A methionine near the start of a helix, with prolines just ahead of it and leucines and alanines nearby, gives this site its greasy character. Glutamates and glutamines line the edges. The target is an MmcQ/YjbR family DNA-binding protein from Myxococcota, and the binder is an antibody Fv.

Target sequence: MLAKAREVCLAQPEATEQIAWGEPTWRLGGKLFAQFDDHHHGGEHVSIWLPAPEGAQGALIDAEPEHIWRPPYVGHLGWIAVKLDTDPPWPMVEALVAQAHQLIASKQKPKRVTASRPTTRRRRS

Starting design: VH: EVQLLESGGRLVQPGGSLTLSCAASGFTFSDSTMSWLRQAPGKGLEWVSGILGKFGYAYYAASVKGRFTISRDNSKNTLYLQMNSLTADDTAVYYCAKSEEGSYFSNYFEYWGQGTLVTVSS VL: DIQMTQSPSTLSASVGDRVNITCRASQSISDYLAWYQQKPGKAPKFLMYKVSNLHTGVPSRFSGSGSGTEFTLTISSLQPDDFATYYCQHYVIFFSTFGQGTKVEIK

Folding the sequences together gives this model.
């Protein structure tokens, strides 16, 4: 579980690993986009904690209630926990990690958010 | 030009099965999130299923989970919907749709096919 | 489950009228909302995403506003081509939910 979670997180552009609170964390520019939790905070599951877009936490939990739940400490910020010991679809885990990474990346360059608009959404050739 | 063309809609009996196809062109199919949506006669739009391009993860509305299977063949630029255990509630026009490329946080449908009619009649 | 509720269900209007269509989410969806137009017998046509970003070729008389739980589609001066049914949609990576639709018809 940890080895695969590490592989998925470190595959993200410019991702680094730092141990914090006794567990691996994965960061972009020093900011946390994923945190491993192996029963450390009183949980009954091995999980990875990920930030999620505003409004997404409830929908993601409702969609995958066997695998996704609200983590302690950061759950009030809209984060999700993906239970890794429940045999989740790993393509789902990979997609959620990639989104968490992209969410953090978008916050590090607020001036450039408007420059990322695709021209195809605004024009037809 | 983005083009989506659904096929395979027909009359089926309750409990039956059917596979829908959607031929796609004019964009990088393998990188795009693709979806099936439906509209029962005289009713509103309902999202049915989606499949990610990059990661291939398939996901479903609760009403069809366990009965329907979305799949894609990137070598043929074709999206599929396998529908099993059909009931009258599955009677609808089924649409194939493409989400905007590169949108990891969004599942909105910029381009739609013309639709294919599935009728489930007891 | 996030539910999207549109009001009114049906709206009668004349050419030249200002039309407002409301979409309400059962919980906050931030600005992850799109609008669509559909005419009878046709596929839906994409109008805008992220509340207010118009799709290419959509006339400037269409605009969107709102955030959180309440959103509005506005047609500033209704044209004959605008008589149709309009849908709002909440979207997130694995989910998409539509409102039930608002029909705009000739008064």
């Amino acid at each position: 579980m940890l080895a695969k979670a590490r592989e998925v997180c470190l595959a993200q552009p410019e991702a680094t690993e730092q141990i914090a609170w006794g567990e691996p964390t994965w960061r972009l520019g020093g900011k946390l986009f994923a945190q491993f939790d192996d029963h450390h905070h009183g949980g009954e599951h091995v999980s990875i904690w990920l930030p999620a877009p505003e409004g997404a936490q409830g929908a993601l939990i409702d969609a995958e209630p066997e695998h996704i739940w609200r983590p302690p400490y950061v759950g009030h910020l809209g984060w999700i926990a993906v239970k890794l010991d429940t045999d989740p679809p790993w393509p789902m885990v990979e997609a959620l990690v990639a989104q968490a990474h992209q969410l953090i990346a978008s916050k590090q360059k607020p001036k450039r958010v408007t420059a990322s608009r695709p021209t195809t959404r605004r024009r037809r050739s | 030009e983005v083009q989506l063309l659904e096929s395979g809609g027909r009359l089926v009996q309750p409990g039956g099965s059917l596979t829908l196809s959607c031929a796609a062109s004019g964009f990088t199919f393998s990188d795009s999130t693709m979806s099936w949506l439906r509209q029962a006669p005289g009713k509103g739009l309902e999202w049915v299923s989606g499949i990610l391009g990059k990661f291939g993860y398939a996901y479903y509305a609760a009403s069809v989970k366990g009965r329907f299977t979305i799949s894609r063949d990137n070598s043929k630029n074709t999206l599929y919907l396998q529908m099993n255990s059909l009931t009258a509630d599955d009677t609808a026009v089924y649409y194939c749709a493409k989400s905007e490329e590169g949108s990891y946080f969004s599942n909105y449908f910029e381009y739609w096919g013309q639709g294919t009619l599935v009728t489930v009649s007891s | 489950d996030i539910q999207m509720t549109q009001s009114p269900s049906t709206l009668s209007a004349s050419v030249g009228d200002r039309v407002n269509i409301t979409c309400r989410a059962s919980q906050s969806i931030s600005d992850y909302l799109a609008w669509y137009q559909q005419k009878p017998g046709k596929a839906p046509k994409f109008l805008m995403y992220k509340v207010s970003n118009l799709h290419t070729g959509v006339p400037s008389r269409f605009s969107g506003s709102g955030s959180g739980t309440e959103f509005t589609l506005t047609i500033s001066s209704l044209q004959p081509d605008d008589f149709a049914t309009y849908y709002c949609q909440h979207y997130v990576i694995f989910f998409s939910t539509f409102g039930q639709g608002t029909k705009v018809e000739i008064k």

Every structure and effect on binding here is a computational judgment from a modelled interface, not a measurement. Numbering runs sequentially along each chain.

At the outset, that methionine, target Met92, meets heavy-chain Tyr57 and light-chain Phe94, while CDR-H3 lies farther along the helix, at target Gln99 and Gln102. Each step modifies the parent, the best design so far, and is compared with it.

Step 1 pairs heavy-chain Tyr57Gly with light-chain Phe95Trp, and computed binding goes down sharply. In the parent, the CDR-H2 tyrosine hydrogen-bonds to target Glu64 and rests against Pro89, Pro91 and Met92, while the CDR-L3 phenylalanine covers target Ala59 and Ala63. The variant cannot be placed reliably. Removing one ring or enlarging the other could be responsible.

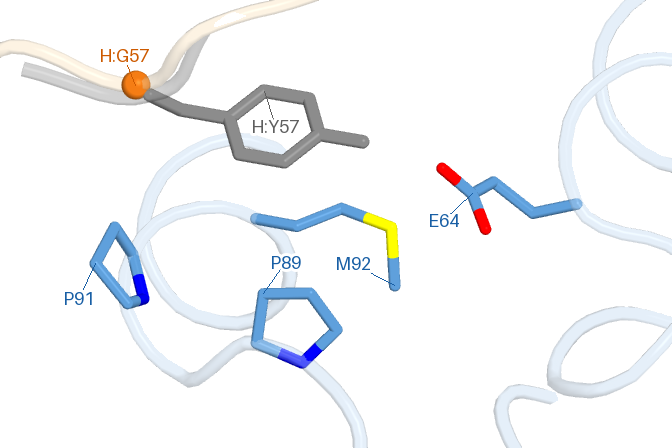
Heavy-chain Tyr57Gly on the parent's pose, with the old side chain gray, the new residue orange, and target Glu64, Pro89, Pro91 and Met92 blue. Throughout, dashed lines are the polar contacts of just the one model drawn; the text follows the consensus of the predictions, so the two can differ.

Step 2 makes heavy-chain Glu100Asp and light-chain Tyr32His, and predicted affinity is essentially unchanged. The CDR-H3 glutamate only grazes target Pro118 and Thr120, so the shorter aspartate has little to lose. In CDR-L1, histidine brushes target Pro53 where tyrosine sat firmly, and the pose shifts. The parent stays.

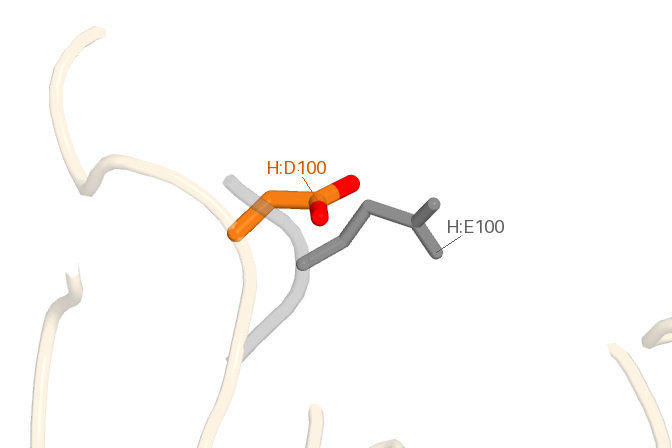
Heavy-chain Glu100Asp, with no target residue close enough to draw.

In step 3, light-chain Ile93Val and Phe94Ile are predicted to weaken binding greatly. In the parent's CDR-L3, the isoleucine leans on target Gln99 and the phenylalanine fits against target Leu60, Met92 and Leu96. No dependable pose emerges. Both replacements remain hydrophobic, which suggests that size and shape matter too.

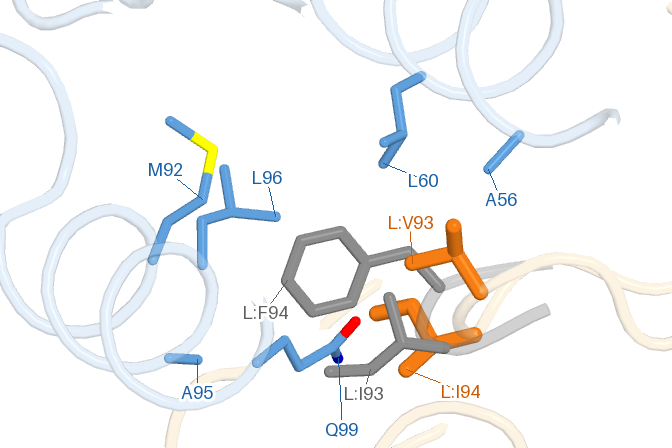
Light-chain Ile93Val and Phe94Ile on the parent's pose, near target Leu60, Met92, Leu96 and Gln99.

Step 4 combines heavy-chain Phe55Tyr and Tyr57Phe with light-chain Ile93Gln, and is far inferior by the score. Heavy-chain Phe55 normally lies across target Pro91, Glu94, Ala95 and Ala98. The substitutions add a hydroxyl there, remove the one that bonds to target Glu64, and make CDR-L3 more polar. Their effects cannot be separated, and the new pose is uncertain.

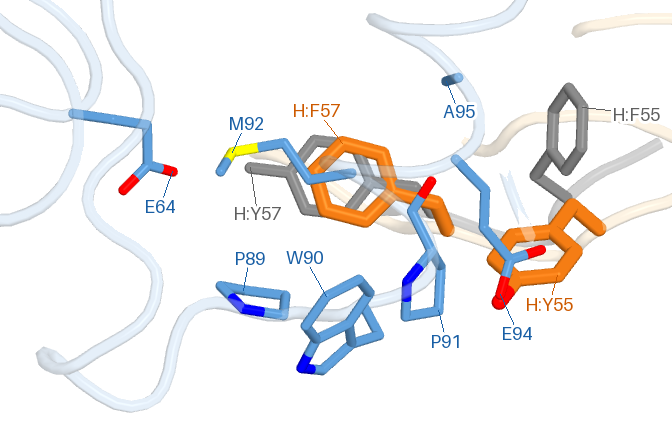
Heavy-chain Phe55Tyr and Tyr57Phe on the parent's pose, near target Glu64, Pro91, Met92 and Glu94.

With heavy-chain Tyr57Leu, Tyr104His and Tyr108Phe in step 5, predicted affinity is much lower. In the parent's CDR-H3, Tyr104 makes a backbone hydrogen bond to target Gln99 and lies against Gln102, while heavy-chain Tyr108 has no lasting contact. The variant finds no convincing placement. One suspect is the leucine, which cannot hydrogen-bond to target Glu64.

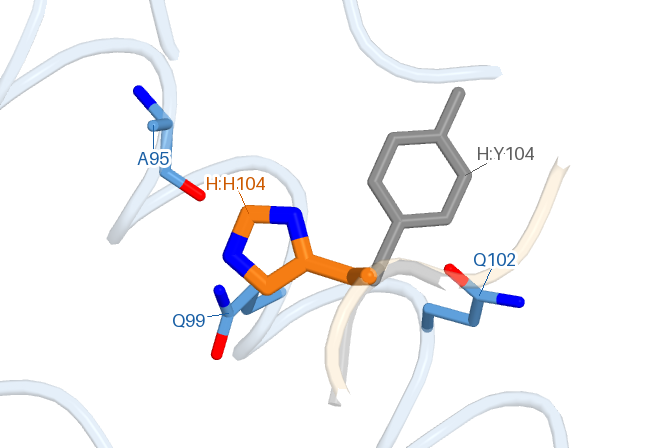
Heavy-chain Tyr104His on the parent's pose, near target Ala95, Gln99 and Gln102.

Step 6 tests heavy-chain Tyr104Lys alone, and computed binding drops steeply. A flexible, positive side chain replaces the ring against target Gln102, and the pose becomes unreliable. Either the missing ring or the added charge might explain it.

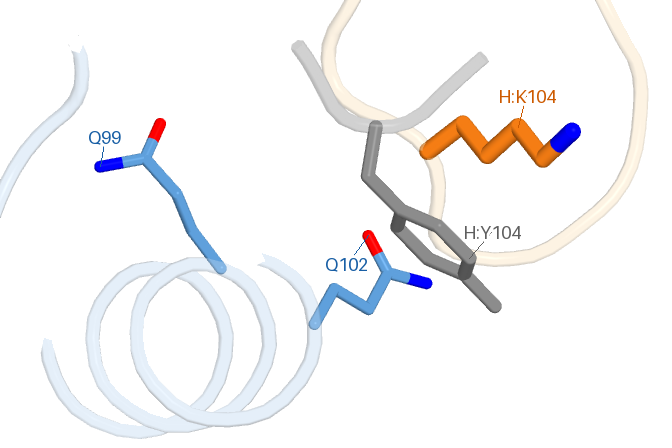
Heavy-chain Tyr104Lys beside target Gln99 and Gln102.

Heavy-chain Phe105Leu and light-chain Phe94Val, in step 7, are predicted to weaken binding severely. The parent's heavy-chain ring touches target Pro53, Gln99, Gln102 and Leu103, and its light-chain ring covers the patch around target Met92. No trustworthy structure results, but valine may be too short for that patch.

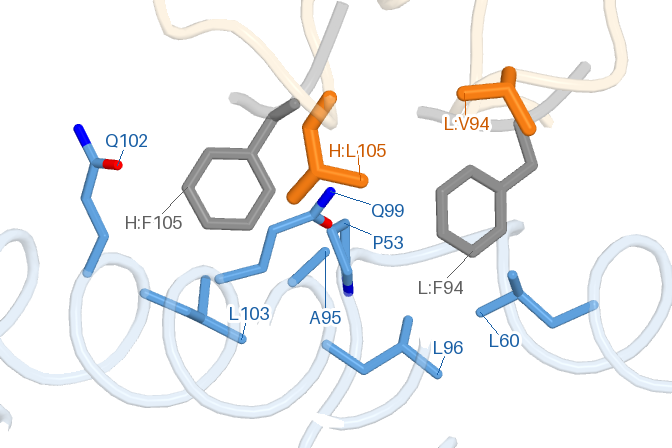
Heavy-chain Phe105Leu and light-chain Phe94Val on the parent's pose, near target Pro53, Leu60, Leu96 and Gln99.

Step 8 brings heavy-chain Leu52Trp and light-chain Tyr49Met, and the result is far inferior by the score. The CDR-H2 leucine only skims target Ala95, and the framework tyrosine has no consistent target contact, yet the variant has no reliable pose. The contacts do not explain this loss.

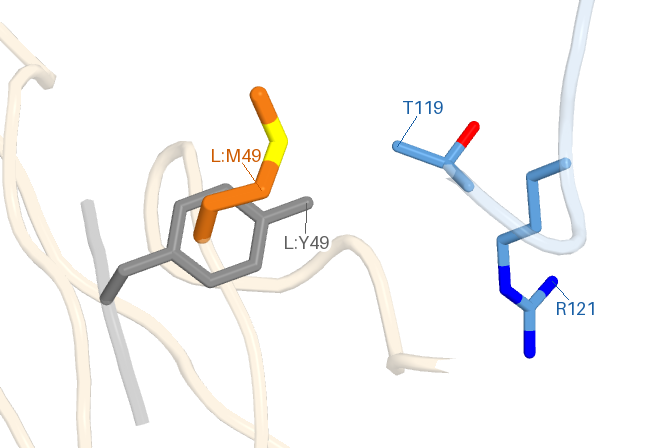
Light-chain Tyr49Met with target Thr119 and Arg121.

Step 9 isolates heavy-chain Tyr57Arg, and predicted affinity is much lower. Arginine could in principle pair with target Glu64, but the complex cannot be modelled with confidence. Tyrosine probably suits this spot because it offers both a hydrogen bond and a flat ring for the target's prolines and methionine.

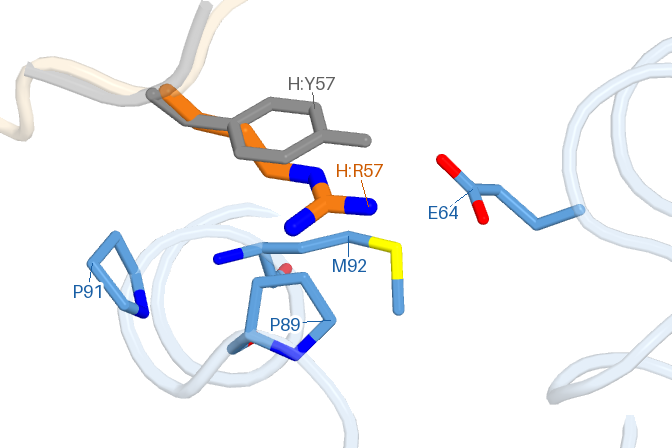
Heavy-chain Tyr57Arg on the parent's pose, near target Glu64, Pro89, Pro91 and Met92.

Step 10 tests heavy-chain Tyr104Glu, and computed binding goes up sharply, making this the new parent. Glutamate only grazes target Gln102, and the backbone hydrogen bond to Gln99 is gone, but the pose shifts and light-chain Ile93 picks up target Ala95. The ring is evidently dispensable. The contrast with lysine suggests that charge matters, perhaps because the target's tail is rich in lysine and arginine, though no salt bridge appears.

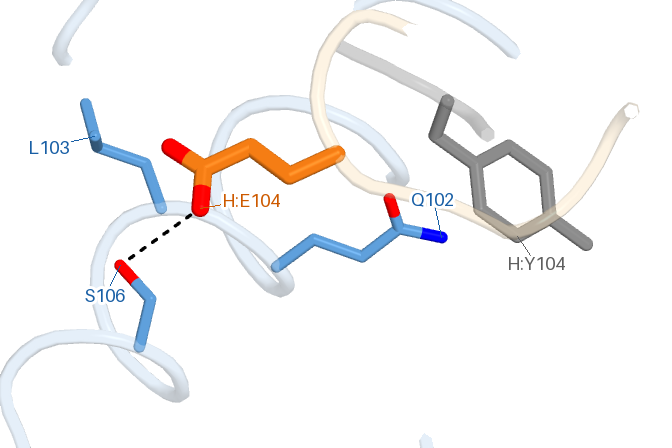
Heavy-chain Tyr104Glu on the new pose, near target Gln102, Leu103 and Ser106.

In step 11, heavy-chain Tyr57His, Glu104Pro and Phe105Met send computed binding far down. They replace the tyrosine at target Glu64 and Met92, the newly acquired charge, and a ring that now rests only on target Gln99. Proline also constrains the backbone. Any of these could matter, and the resulting pose is uncertain.

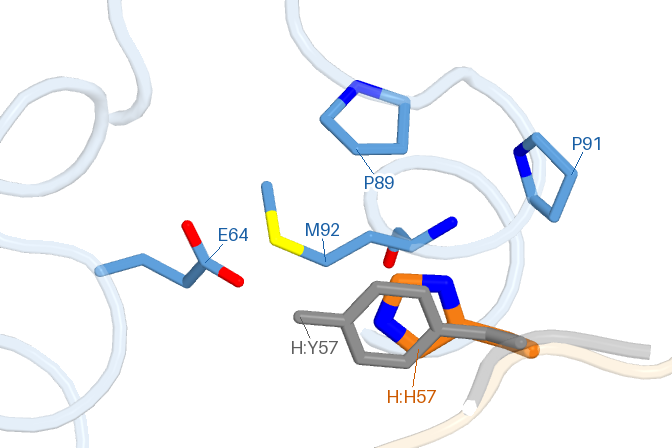
Heavy-chain Tyr57His on the parent's pose, near target Glu64, Pro89, Pro91 and Met92.

Step 12 introduces heavy-chain Ser103Asn and light-chain Ser30Gly, and is superior by the score, so both carry forward. Asparagine just reaches target Gln102, where serine had no stable contact, while glycine in CDR-L1 loosens the contact with target Glu54. Such small changes offer no clear reason for the gain.

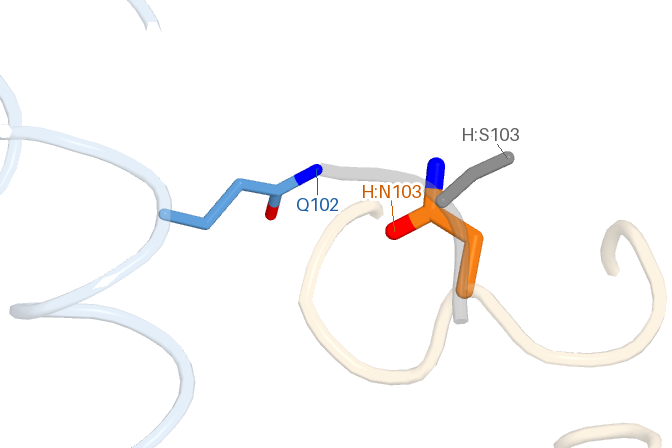
Heavy-chain Ser103Asn beside target Gln102.

With heavy-chain Leu52Arg and Asn103Tyr in step 13, predicted affinity is lower. Arginine skims target Ala95 as leucine did, and tyrosine adds packing and a backbone hydrogen bond to target Gln102. However, the pose moves: heavy-chain Phe55 loses target Ala95, heavy-chain Tyr57 loses target Pro91, and heavy-chain Phe105 loses target Ala98. The gain at the edge seems to cost more valuable hydrophobic packing.

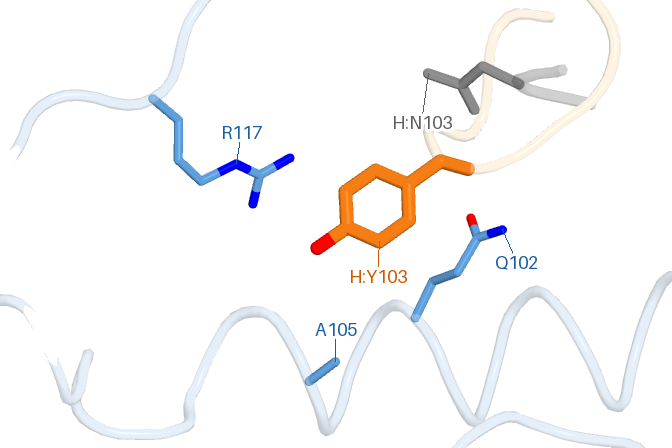
Heavy-chain Asn103Tyr with target Gln102, Ala105 and Arg117.

Step 14 joins heavy-chain Phe105Leu and Ser106Asp to light-chain Leu54Tyr; it is predicted to strengthen binding and becomes the parent. Leucine keeps the ring's contacts with target Ala98 and Gln99 but releases Gln102, which aspartate now brushes. The CDR-L2 position has no lasting target contact before or after. As the pose shifts, light-chain Ile93 gains target Leu60 and Leu96, and light-chain Phe94 gains target Ala95. This closer seating may explain the result, though no single substitution can be credited. It also hints that valine was the larger problem in step 7.

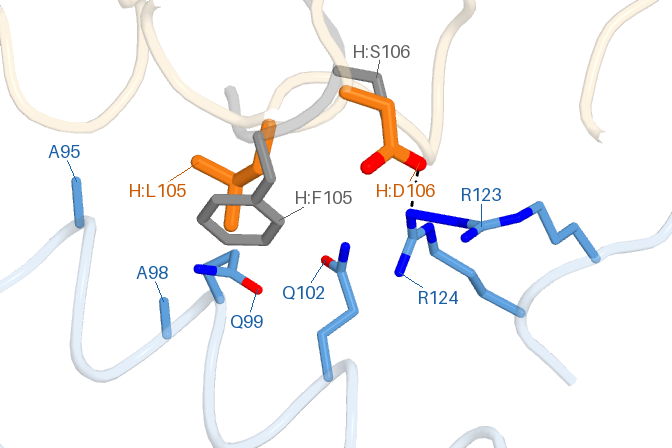
Heavy-chain Phe105Leu and Ser106Asp with target Ala98, Gln99, Gln102, Arg123 and Arg124.

Step 15 makes heavy-chain Phe55Tyr and Glu110Ile with light-chain Phe94Tyr, and computed binding falls a long way. In a shifted pose, heavy-chain Tyr55 keeps target Pro91 but loses Glu94, Ala95 and Ala98. Light-chain Tyr94 gains a hydrogen bond to the backbone of target Met92 but loses Ala95. Heavy-chain position 110 makes no steady contact either way. Extra hydroxyls may fit poorly on these largely nonpolar surfaces.

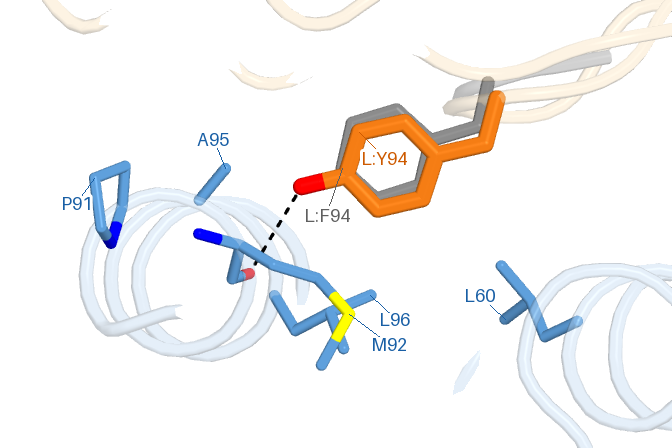
Light-chain Phe94Tyr with target Leu60, Met92, Ala95 and Leu96.

The best design is the one from step 14, with predicted affinity far higher than at the start and a confidently modelled interface. It carries heavy-chain Ser103Asn, Tyr104Glu, Phe105Leu and Ser106Asp, plus light-chain Ser30Gly and Leu54Tyr.

Final design: VH: EVQLLESGGRLVQPGGSLTLSCAASGFTFSDSTMSWLRQAPGKGLEWVSGILGKFGYAYYAASVKGRFTISRDNSKNTLYLQMNSLTADDTAVYYCAKSEEGNELDNYFEYWGQGTLVTVSS VL: DIQMTQSPSTLSASVGDRVNITCRASQSIGDYLAWYQQKPGKAPKFLMYKVSNYHTGVPSRFSGSGSGTEFTLTISSLQPDDFATYYCQHYVIFFSTFGQGTKVEIK

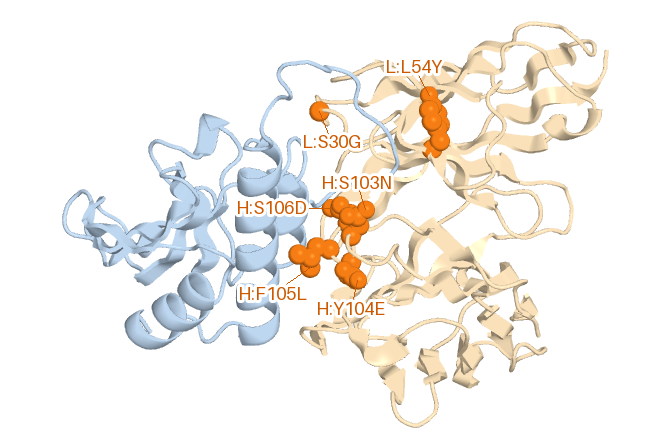
The final complex, with the target pale blue, the binder pale orange, and side chains that differ from the start as orange spheres.

For this target, the predictions favor close hydrophobic packing around its Met92. Light-chain Ile93 and Phe94 cover target Leu60, Ala95 and Leu96, with the ring also on the methionine. Heavy-chain Phe55 lies along the helix from target Pro91 to Ala98, and heavy-chain Tyr57 supplies a ring for the prolines and a hydrogen bond to target Glu64. Every variant that alters these binder positions fares much worse, although only heavy-chain Tyr57 is tested alone.

Near target Gln99 and Gln102, the predictions favor a less aromatic, more acidic CDR-H3. The clearest case is glutamate at heavy-chain 104, while leucine at 105 and aspartate at 106 are supported only as part of a group. They argue against lysine at heavy-chain 104 and, less directly, against shrinking light-chain Phe94, adding hydroxyls to the central phenylalanines, or gaining a hydrogen bond at the expense of packing in the core.